Mutating an antibody Fv against UPF0291 protein C1I91_21785

The starting design is an antibody Fv with no reliably placed position on its target, UPF0291 protein C1I91_21785 from Eubacteriales. Every structure and every outcome described here is computed, not measured.

Target: MNIDQLIARINFLYKKSKEEGLSEEEKKEQEELRRDYIDRVKSNFKSQLNTIKPNKPSKPKNIKN

Starting design: VH: EVQLVESGGGLVQPGGSLRLSCAASGFDEDGLMTHWVRQAPGKGLEWVASILEDDGDTYYADSVKGRFTISADTSKNTAYLQMNSLRAEDTAVYYCARDAFVVGFEYWGQGTLVTVSS VL: DIQMTQSPSSLSASVGDRVTITCRASQSVYNLFAWYQQKPGKAPKLLIYSANELASGVPSRFSGSRSGTDFTLTISSLQPEDFATYYCQQHFVAPVTFGQGTKVEIK

Predicted starting complex, target first:
Amino acid sequence: MNIDQLIARINFLYKKSKEEGLSEEEKKEQEELRRDYIDRVKSNFKSQLNTIKPNKPSKPKNIKN
Amino acid sequence: EVQLVESGGGLVQPGGSLRLSCAASGFDEDGLMTHWVRQAPGKGLEWVASILEDDGDTYYADSVKGRFTISADTSKNTAYLQMNSLRAEDTAVYYCARDAFVVGFEYWGQGTLVTVSS
Amino acid sequence: DIQMTQSPSSLSASVGDRVTITCRASQSVYNLFAWYQQKPGKAPKLLIYSANELASGVPSRFSGSRSGTDFTLTISSLQPEDFATYYCQQHFVAPVTFGQGTKVEIK
Repeated sequence: MNIDQLIARINFLYKKSKEEGLSEEEKKEQEELRRDYIDRVKSNFKSQLNTIKPNKPSKPKNIKN
Repeated sequence: EVQLVESGGGLVQPGGSLRLSCAASGFDEDGLMTHWVRQAPGKGLEWVASILEDDGDTYYADSVKGRFTISADTSKNTAYLQMNSLRAEDTAVYYCARDAFVVGFEYWGQGTLVTVSS
Repeated sequence: DIQMTQSPSSLSASVGDRVTITCRASQSVYNLFAWYQQKPGKAPKLLIYSANELASGVPSRFSGSRSGTDFTLTISSLQPEDFATYYCQQHFVAPVTFGQGTKVEIK
């Protein structure tokens, strides 16, 4: 599923959940798609941080300032 | 029902420090991202920092890296922004916001004013 | 970094006018794009999410569209409560970036 398709399906389920409610299968799908979205958000942010020279450490999530 | 409340703003001299808090209430979800967004007087919105509360990953704007630290205490439903080595250009209203998956920043607090001046 | 170029920076309009605001991303952000409305002394309010979806409680006179990296906010018939500043935002990659804002003023 490409990112445009992912966003469209998440939006559909979000709107349906607000208006009608979701079936059990749709709730399971929503959880899976939400997890996929979170993983992509983390990857996008990390790829921006890690575009740099070989000697710069790629840092773990707990590095601050 | 759902609420974010910032606190900790005030007047501080250049080089000083300040800690902002963002208290959350009425949220049933976990795993959200919390963001700090600032707005200088008469200016636009500038993203400052984010934390993913599930694993503690943090992200910073280049203008604040090395000076600001975002953190969260999930037992208190509160996020923090520790601001060190403050400069005049850090003067702004600071908002906390929460991400609601693909919908961007759905939840915002009222803002807290930080003034950095001699 | 992805720059969000918003146009115009300000406009004057009358109640009932059709208003169009544009925002151009310097790279693809897919539909990880939102519009916010902000009134003086208040926090921004989510108006449009995923480029074209109305946030809860937002009147149907607001609409959003995307064509590639070009995004448009339209107010079909401007109302007194719509005089505000509008910001576009991408949240696809860090740093999260906003447009410069468009101030909509009464003529």

Numbering is sequential along each chain. Binder residues are marked heavy-chain or light-chain; all others belong to the target. Each variant is built on, and compared with, the best design so far, called the incumbent.

Heavy-chain Ala100 lies in CDR-H3, with no contacts assignable in the unsettled starting complex. What does heavy-chain p.Ala100Glu do?

Prediction: The variant scores far above the start and becomes the incumbent. Glu100 has no steady target partner, so contacts do not explain the gain; an effect on the loop's shape is one possibility.

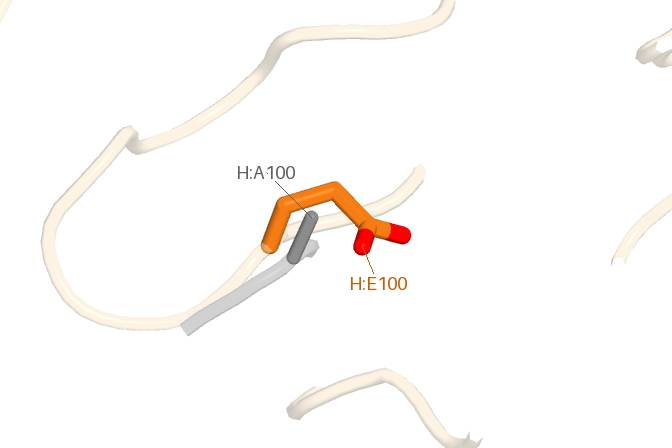
Heavy-chain p.Ala100Glu, with the old side chain gray and the new one orange; target residues, blue in these close-ups, are too distant to appear. These views use one predicted model apiece and draw its polar contacts as dashes; only those that persist from model to model count as bonds in the text.

Light-chain Ala94, in CDR-L3, rests against target Phe45. How does light-chain p.Ala94Ile fare?

Prediction: It is far inferior by the score, and the complex loses its defined pose. The space beside Phe45 probably fits a methyl group but not a larger, branched side chain.

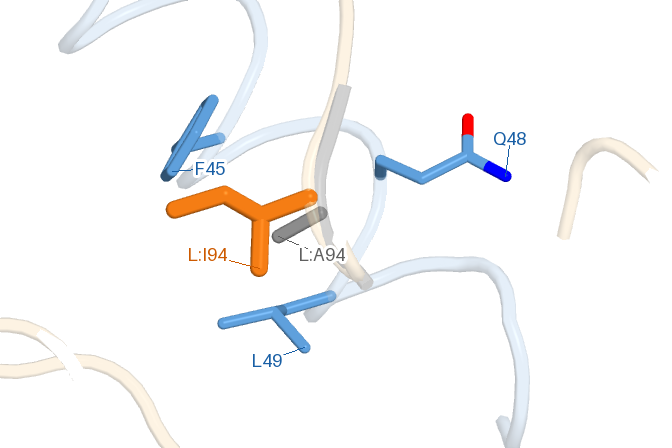
Light-chain p.Ala94Ile laid onto the earlier design's pose, with target Phe45, Gln48 and Leu49.

Heavy-chain Tyr59 (CDR-H2) contacts target Phe45, and light-chain Leu32 (CDR-L1) contacts Ile7 and Tyr37. What follows from heavy-chain p.Tyr59Phe + light-chain p.Leu32Trp?

Prediction: The modelled interface deteriorates sharply. Heavy-chain Phe59 reaches Phe45, Lys46 and Leu49, while light-chain Trp32 trades Ile7 for Ile3 and hydrogen-bonds to Tyr37. However, the pose shifts and heavy-chain Phe101 leaves Tyr37 and Ile38. The bulky indole may displace the binder, though neither mutation is tested alone.

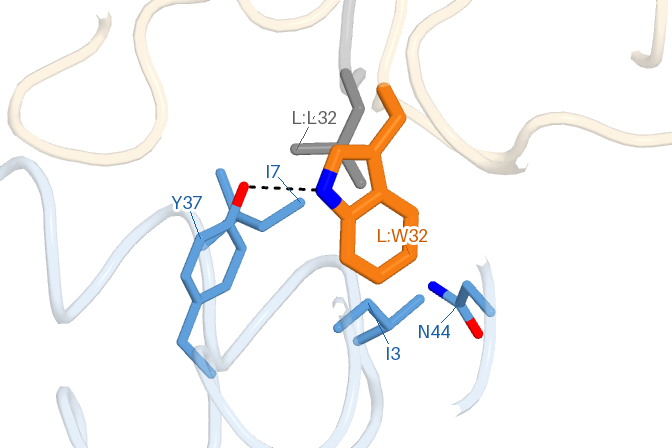
Light-chain p.Leu32Trp with target Ile3, Ile7, Tyr37 and Asn44.

Heavy-chain Asp55 (CDR-H2) forms a salt bridge with target Lys42, light-chain Ser50 (CDR-L2) hydrogen-bonds to Asn11, and light-chain Leu32 meets Ile7 and Tyr37. What about heavy-chain p.Asp55His + light-chain p.Leu32Ile + light-chain p.Ser50Ala?

Prediction: This variant comes out far behind, with no dependable placement. Histidine lacks the negative charge that suits Lys42, and alanine lacks the hydroxyl for Asn11. Either loss, or the reshaped leucine site, could be responsible.

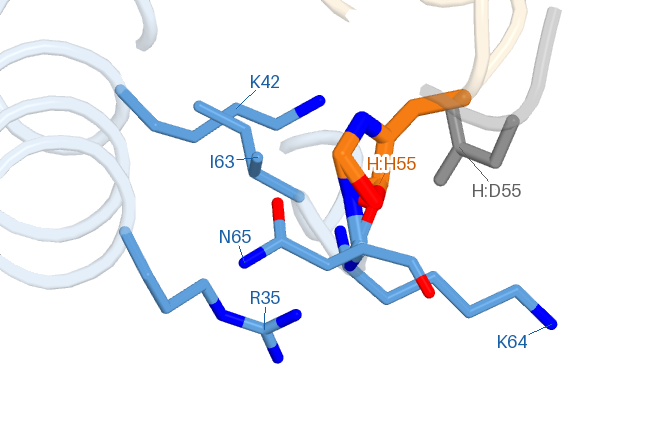
Heavy-chain p.Asp55His with target Arg35, Lys42, Ile63, Lys64 and Asn65.

Heavy-chain Leu32 (CDR-H1) lies against target Tyr37 and Ile38, heavy-chain Leu52 (CDR-H2) against Lys42, and light-chain Ser50 bonds to Asn11. How does heavy-chain p.Leu32Ile + heavy-chain p.Leu52Val + light-chain p.Ser50Asn compare?

Prediction: The modelled interaction gets much weaker. Both heavy-chain replacements keep their partners, but light-chain Asn50 touches Ile7 instead of bonding to Asn11. The binder moves, and heavy-chain Phe101 exchanges Tyr37 and Ile38 for Tyr14. The lost hydrogen bond and disturbed packing may both contribute.

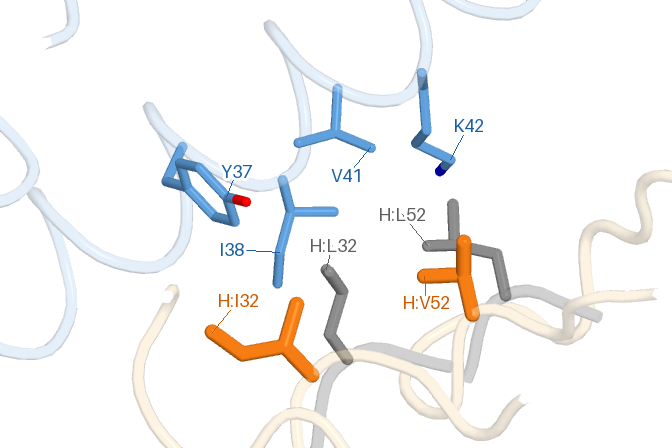
Heavy-chain p.Leu32Ile + p.Leu52Val with target Tyr37, Ile38, Val41 and Lys42.

Heavy-chain Glu106 (CDR-H3) only grazes target Tyr14, and light-chain Tyr49, in the framework, contacts Asn11. Where does heavy-chain p.Glu106Val + light-chain p.Tyr49Trp land?

Prediction: It scores below the incumbent. Light-chain Trp49 spreads over Asn11, Tyr14 and Lys15, while heavy-chain Val106 has no steady partner. Heavy-chain Glu100 gains a hydrogen bond to Tyr14, but heavy-chain Met33 loses Val41 and heavy-chain Val102 loses Ile7. Gains at the edge apparently fail to repay lost hydrophobic packing.

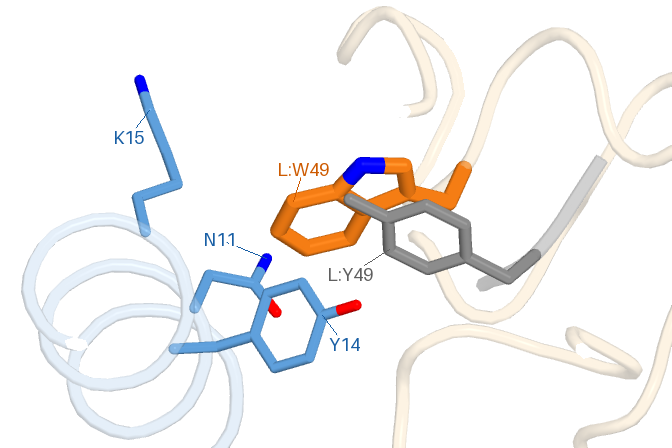
Light-chain p.Tyr49Trp with target Asn11, Tyr14 and Lys15.

Heavy-chain Leu52 touches target Lys42, and light-chain Leu32 touches Ile7 and Tyr37. What is the effect of heavy-chain p.Leu52Ile + light-chain p.Leu32Phe?

Prediction: The variant falls far behind. Heavy-chain Ile52 keeps Lys42, and light-chain Phe32 adds Ile3 to the old contacts. Yet heavy-chain Phe101 leaves Tyr37 and Ile38, as it does in the light-chain Trp32 variant. This suggests that a ring at light-chain 32 unsettles neighbouring packing, although the heavy-chain mutation may share the blame.

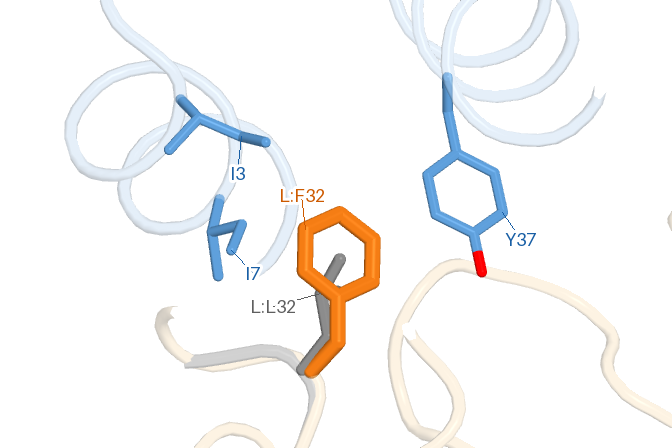
Light-chain p.Leu32Phe, the old binder laid onto the new pose, with target Ile3, Ile7 and Tyr37.

Heavy-chain Val102 (CDR-H3) nestles among target Ile7, Ile10 and Tyr37, heavy-chain Leu52 meets Lys42, and light-chain Val93 (CDR-L3) brushes Asn44 and Phe45. What comes of heavy-chain p.Leu52Phe + heavy-chain p.Val102Leu + light-chain p.Val93Leu?

Prediction: It is much inferior by the score and finds no settled pose. All three side chains grow, so crowding is plausible, perhaps in the hydrophobic niche around heavy-chain 102. No single mutation can be blamed.

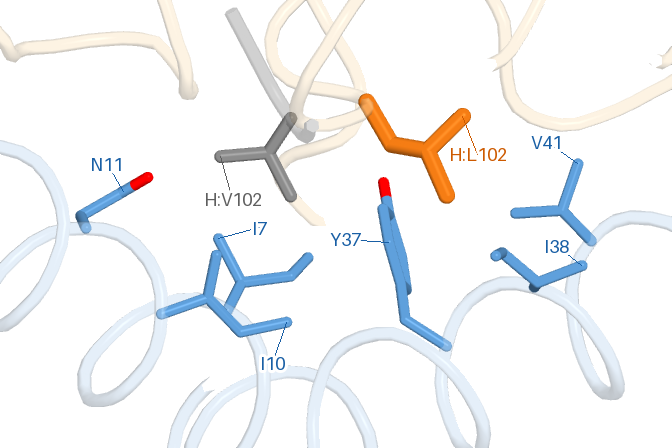
Heavy-chain p.Val102Leu with target Ile7, Ile10, Asn11, Tyr37, Ile38 and Val41.

Light-chain Glu53 (CDR-L2) pairs its charge with target Lys15, and light-chain Phe92 (CDR-L3) contacts Ile3 and Asn44. How does light-chain p.Glu53Ile + p.Phe92Leu perform?

Prediction: It scores about level, and the incumbent stays. Light-chain Ile53 lies against Asn11, while light-chain Leu92 only skims Ile3, Asn44 and Phe45. The salt bridge seems dispensable, perhaps because water competes for both charges.

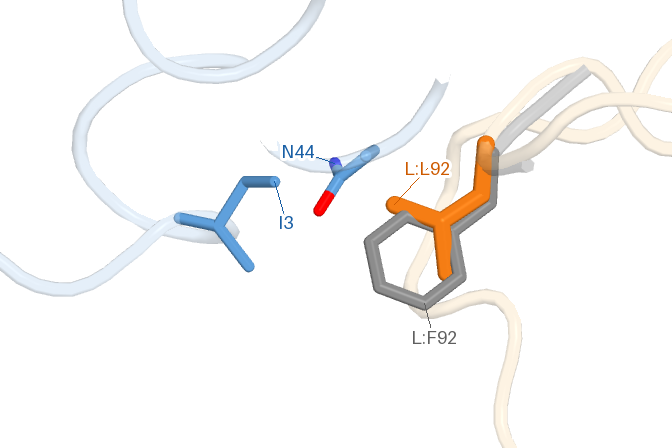
Light-chain p.Phe92Leu, the old binder laid onto the new pose, with target Ile3 and Asn44.

Heavy-chain Met33 (CDR-H1) covers target Val41 and Phe45, and heavy-chain Leu52 contacts Lys42. What happens with heavy-chain p.Met33Tyr + p.Leu52Ala?

Prediction: The modelled interaction becomes far weaker. Heavy-chain Tyr33 retains only Val41, heavy-chain Ala52 hardly reaches Lys42, and heavy-chain Asp54 loses Ile38. A rigid ring and a small methyl group probably cover this helix less well than methionine and leucine.

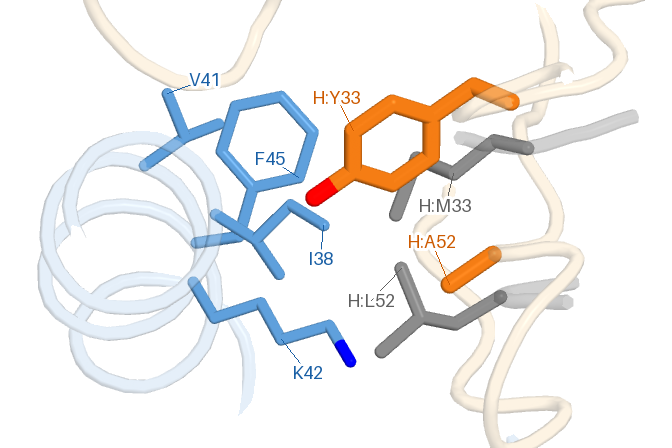
Heavy-chain p.Met33Tyr + p.Leu52Ala with target Ile38, Val41, Lys42 and Phe45.

Heavy-chain Leu32 sits against target Tyr37 and Ile38. What does heavy-chain p.Leu32Tyr do by itself?

Prediction: The variant scores far below the incumbent, and its placement becomes uncertain. Tyrosine's long, flat side chain likely fits poorly where leucine meets the helix.

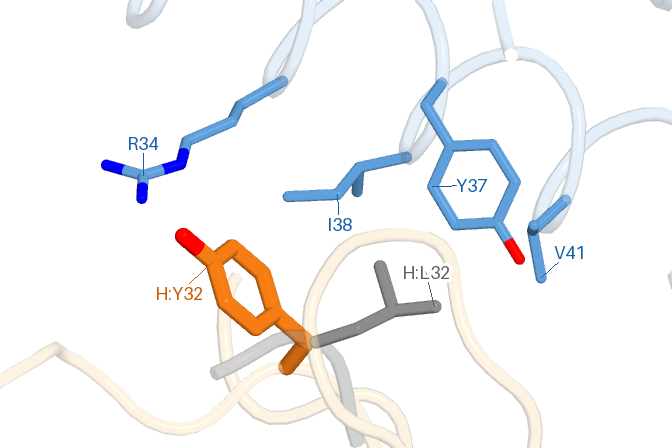
Heavy-chain p.Leu32Tyr with target Arg34, Tyr37, Ile38 and Val41.

Heavy-chain Val103 (CDR-H3) has no steady target partner, and light-chain Val93 lightly touches Asn44 and Phase45's side of the helix. What results from heavy-chain p.Val103Met + light-chain p.Val93Thr?

Prediction: The modelled interface improves, and both mutations enter the incumbent. Heavy-chain Met103 reaches Tyr14, while light-chain Thr93 lies against Asn44 and hydrogen-bonds to its backbone. Methionine offers flexible reach and threonine adds a hydroxyl without extra bulk; either or both may account for the gain.

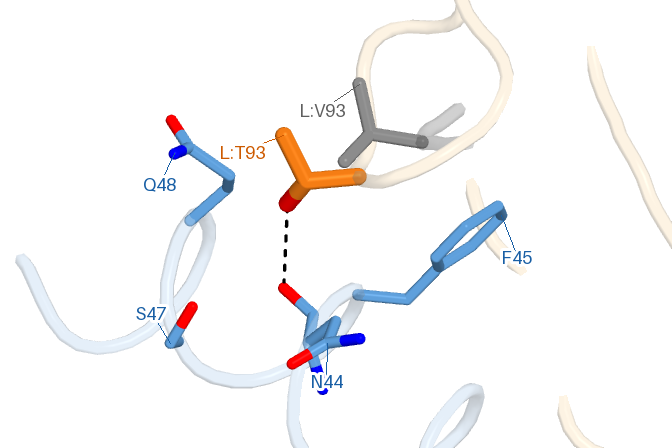
Light-chain p.Val93Thr with target Asn44, Phe45, Ser47 and Gln48.

In this incumbent, heavy-chain Leu32 still contacts target Tyr37 and Ile38, and heavy-chain Asp57 (CDR-H2) grazes Lys42. How does heavy-chain p.Leu32Tyr + p.Asp57Gly turn out?

Prediction: It comes out behind. The pose shifts, and neither new residue holds a steady target contact. This agrees with the poor fit inferred for tyrosine alone, and leaves the glycine's effect unresolved.

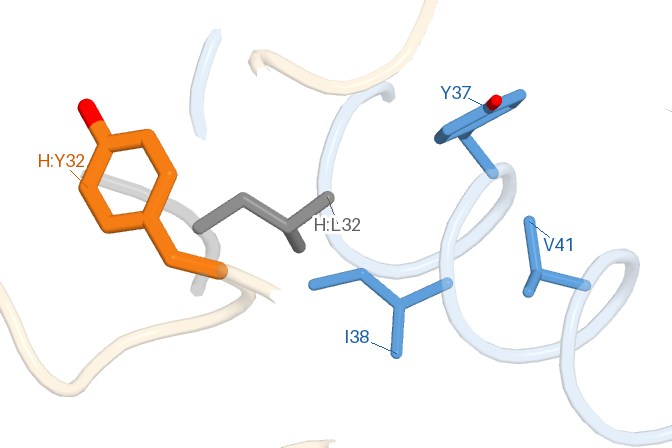
Heavy-chain p.Leu32Tyr with target Tyr37, Ile38 and Val41.

Heavy-chain Leu52 contacts target Lys42, heavy-chain Phe101 (CDR-H3) contacts Arg34, Tyr37 and Ile38, and light-chain Phe92 contacts Ile3 and Asn44. What about heavy-chain p.Leu52Phe + heavy-chain p.Phe101Pro + light-chain p.Phe92Tyr?

Prediction: The variant is superior by the score and becomes the incumbent. In a shifted pose, heavy-chain Phe52 spans Val41, Lys42 and Phe45, heavy-chain Pro101 keeps Arg34 and Tyr37, and light-chain Tyr92 contacts Asn44 with a backbone hydrogen bond. Light-chain Ala94 gains Leu49, though some packing on Ile7, Tyr37 and Ile38 is lost. The ring may cover the helix better and proline may stiffen the loop. Since heavy-chain Phe52 also appears in an earlier losing variant, the credit stays with the combination.

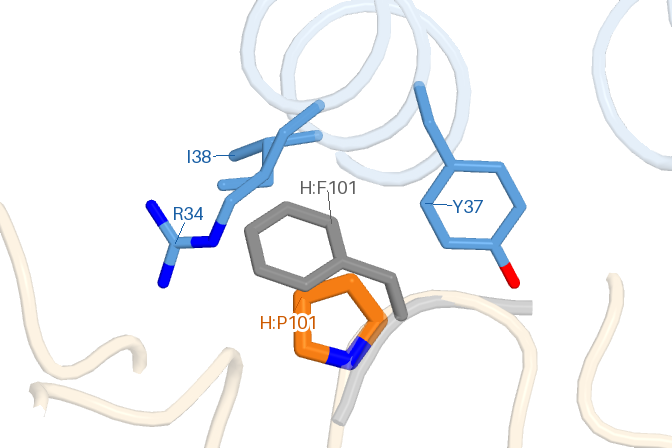
Heavy-chain p.Phe101Pro with target Arg34, Tyr37 and Ile38.

Heavy-chain Phe52 now covers target Val41, Lys42 and Phe45, light-chain Leu32 meets Ile3, Ile7 and Tyr37, and light-chain Tyr92 engages Asn44. What does heavy-chain p.Phe52Arg + light-chain p.Leu32Asn + light-chain p.Tyr92Asp do?

Prediction: The modelled interaction gets weaker. Heavy-chain Arg52 touches Ile38 but brings positive charge near Lys42. Light-chain Asn32 hydrogen-bonds to Tyr37 while losing both isoleucines, and light-chain Asp92 keeps only the backbone bond. As the pose moves, Lys42 switches from heavy-chain Asp54 to Asp57, and heavy-chain Glu100 pairs with Arg34. These polar gains probably cannot offset the repulsion and lost packing.

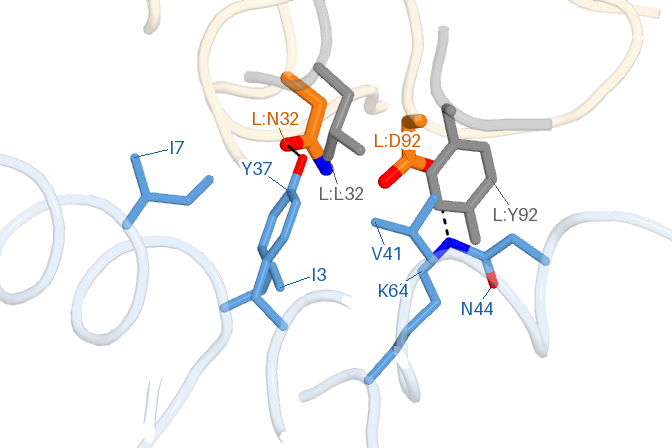
Light-chain p.Leu32Asn + p.Tyr92Asp with target Ile3, Ile7, Tyr37, Val41, Asn44 and Lys64.

Heavy-chain Phe105 (CDR-H3) has no steady target contact, light-chain Tyr30 (CDR-L1) rests on Ile3 and Asp4, and light-chain Glu53 pairs with Lys15. How does heavy-chain p.Phe105Met + light-chain p.Tyr30Ser + light-chain p.Glu53Val compare?

Prediction: It roughly ties with the incumbent, which is retained. The pose shifts, heavy-chain Met105 remains without a partner, light-chain Ser30 skims Ile3 and Asp4, and light-chain Val53 brushes Asn11. Again the Lys15 salt bridge appears expendable.

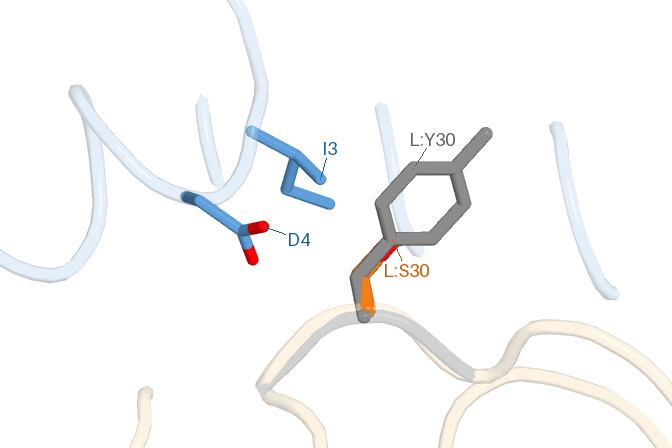
Light-chain p.Tyr30Ser with target Ile3 and Asp4.

Heavy-chain Thr58, in CDR-H2, makes no lasting contact with the target. What follows from heavy-chain p.Thr58Ala?

Prediction: The outcome is essentially unchanged, and the mutation is not kept. Although the pose moves, alanine also has no steady partner, so this side chain probably contributes little.

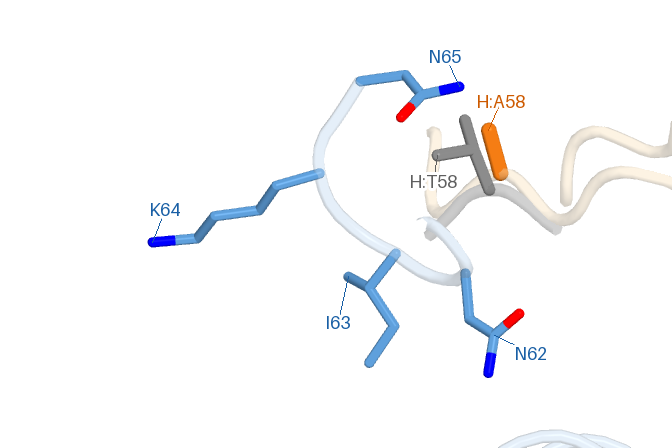
Heavy-chain p.Thr58Ala with target Asn62, Ile63, Lys64 and Asn65.

Light-chain Tyr30 lies against target Ile3 and Asp4. What does light-chain p.Tyr30Ser do alone?

Prediction: The variant scores about the same, leaving the incumbent in place. Serine scarcely reaches either residue, which suggests that the ring's contact near the target's N-terminus adds little.

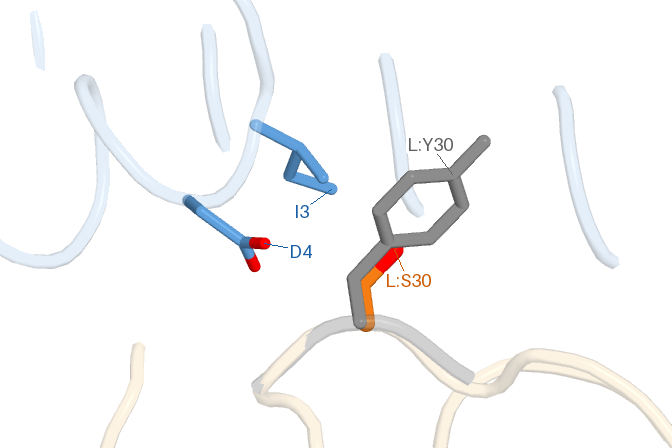
Light-chain p.Tyr30Ser as a single mutation, with target Ile3 and Asp4.

The best design overall carries heavy-chain p.Leu52Phe + p.Ala100Glu + p.Phe101Pro + p.Val103Met and light-chain p.Phe92Tyr + p.Val93Thr. It comes out far ahead of the start in the prediction, with a confidently modelled interface.

Final design: VH: EVQLVESGGGLVQPGGSLRLSCAASGFDEDGLMTHWVRQAPGKGLEWVASIFEDDGDTYYADSVKGRFTISADTSKNTAYLQMNSLRAEDTAVYYCARDEPVMGFEYWGQGTLVTVSS VL: DIQMTQSPSSLSASVGDRVTITCRASQSVYNLFAWYQQKPGKAPKLLIYSANELASGVPSRFSGSRSGTDFTLTISSLQPEDFATYYCQQHYTAPVTFGQGTKVEIK

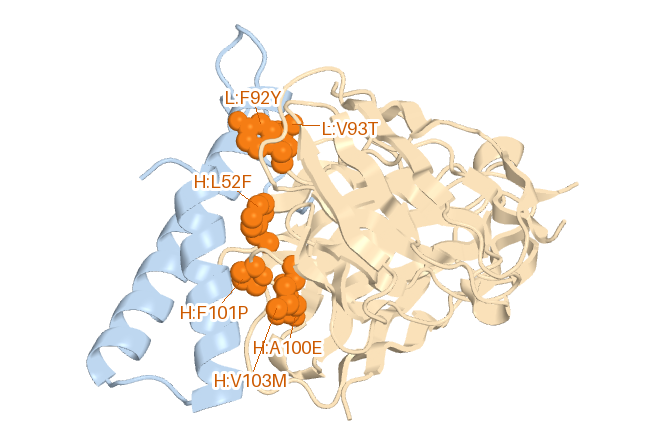
The whole final complex, with the target pale blue, the binder pale orange and side chains that differ from the start as orange spheres.

The predictions favor a binder that covers the target's helical face with closely fitted hydrophobic side chains. Heavy-chain Leu32, Met33, Phe52 and Tyr59, with a small light-chain Ala94, cover the stretch from target Ile38 to Leu49. Heavy-chain Pro101 and Val102 and light-chain Leu32 gather around Tyr37, reaching Arg34, Ile10 and Ile7, while flexible heavy-chain Met103 extends to Tyr14.

Around this packing, they favor acidic heavy-chain Asp54 and Asp55 beside Lys42, a small hydroxyl at light-chain 50 for Asn11, and light-chain Tyr92 and Thr93 against Asn44. These preferences come from combined mutations or modelled contacts and are individually less certain. Heavy-chain Glu100 is strongly favored despite lacking a steady contact, whereas light-chain 30 and 53 and heavy-chain 58 appear tolerant.

The clearest things to avoid are isoleucine at light-chain 94 and tyrosine at heavy-chain 32. Combined variants also argue against rings or a polar residue at light-chain 32, and against positive charge near Lys42. A side chain that touches more of the target is not necessarily favored when neighbouring packing is lost.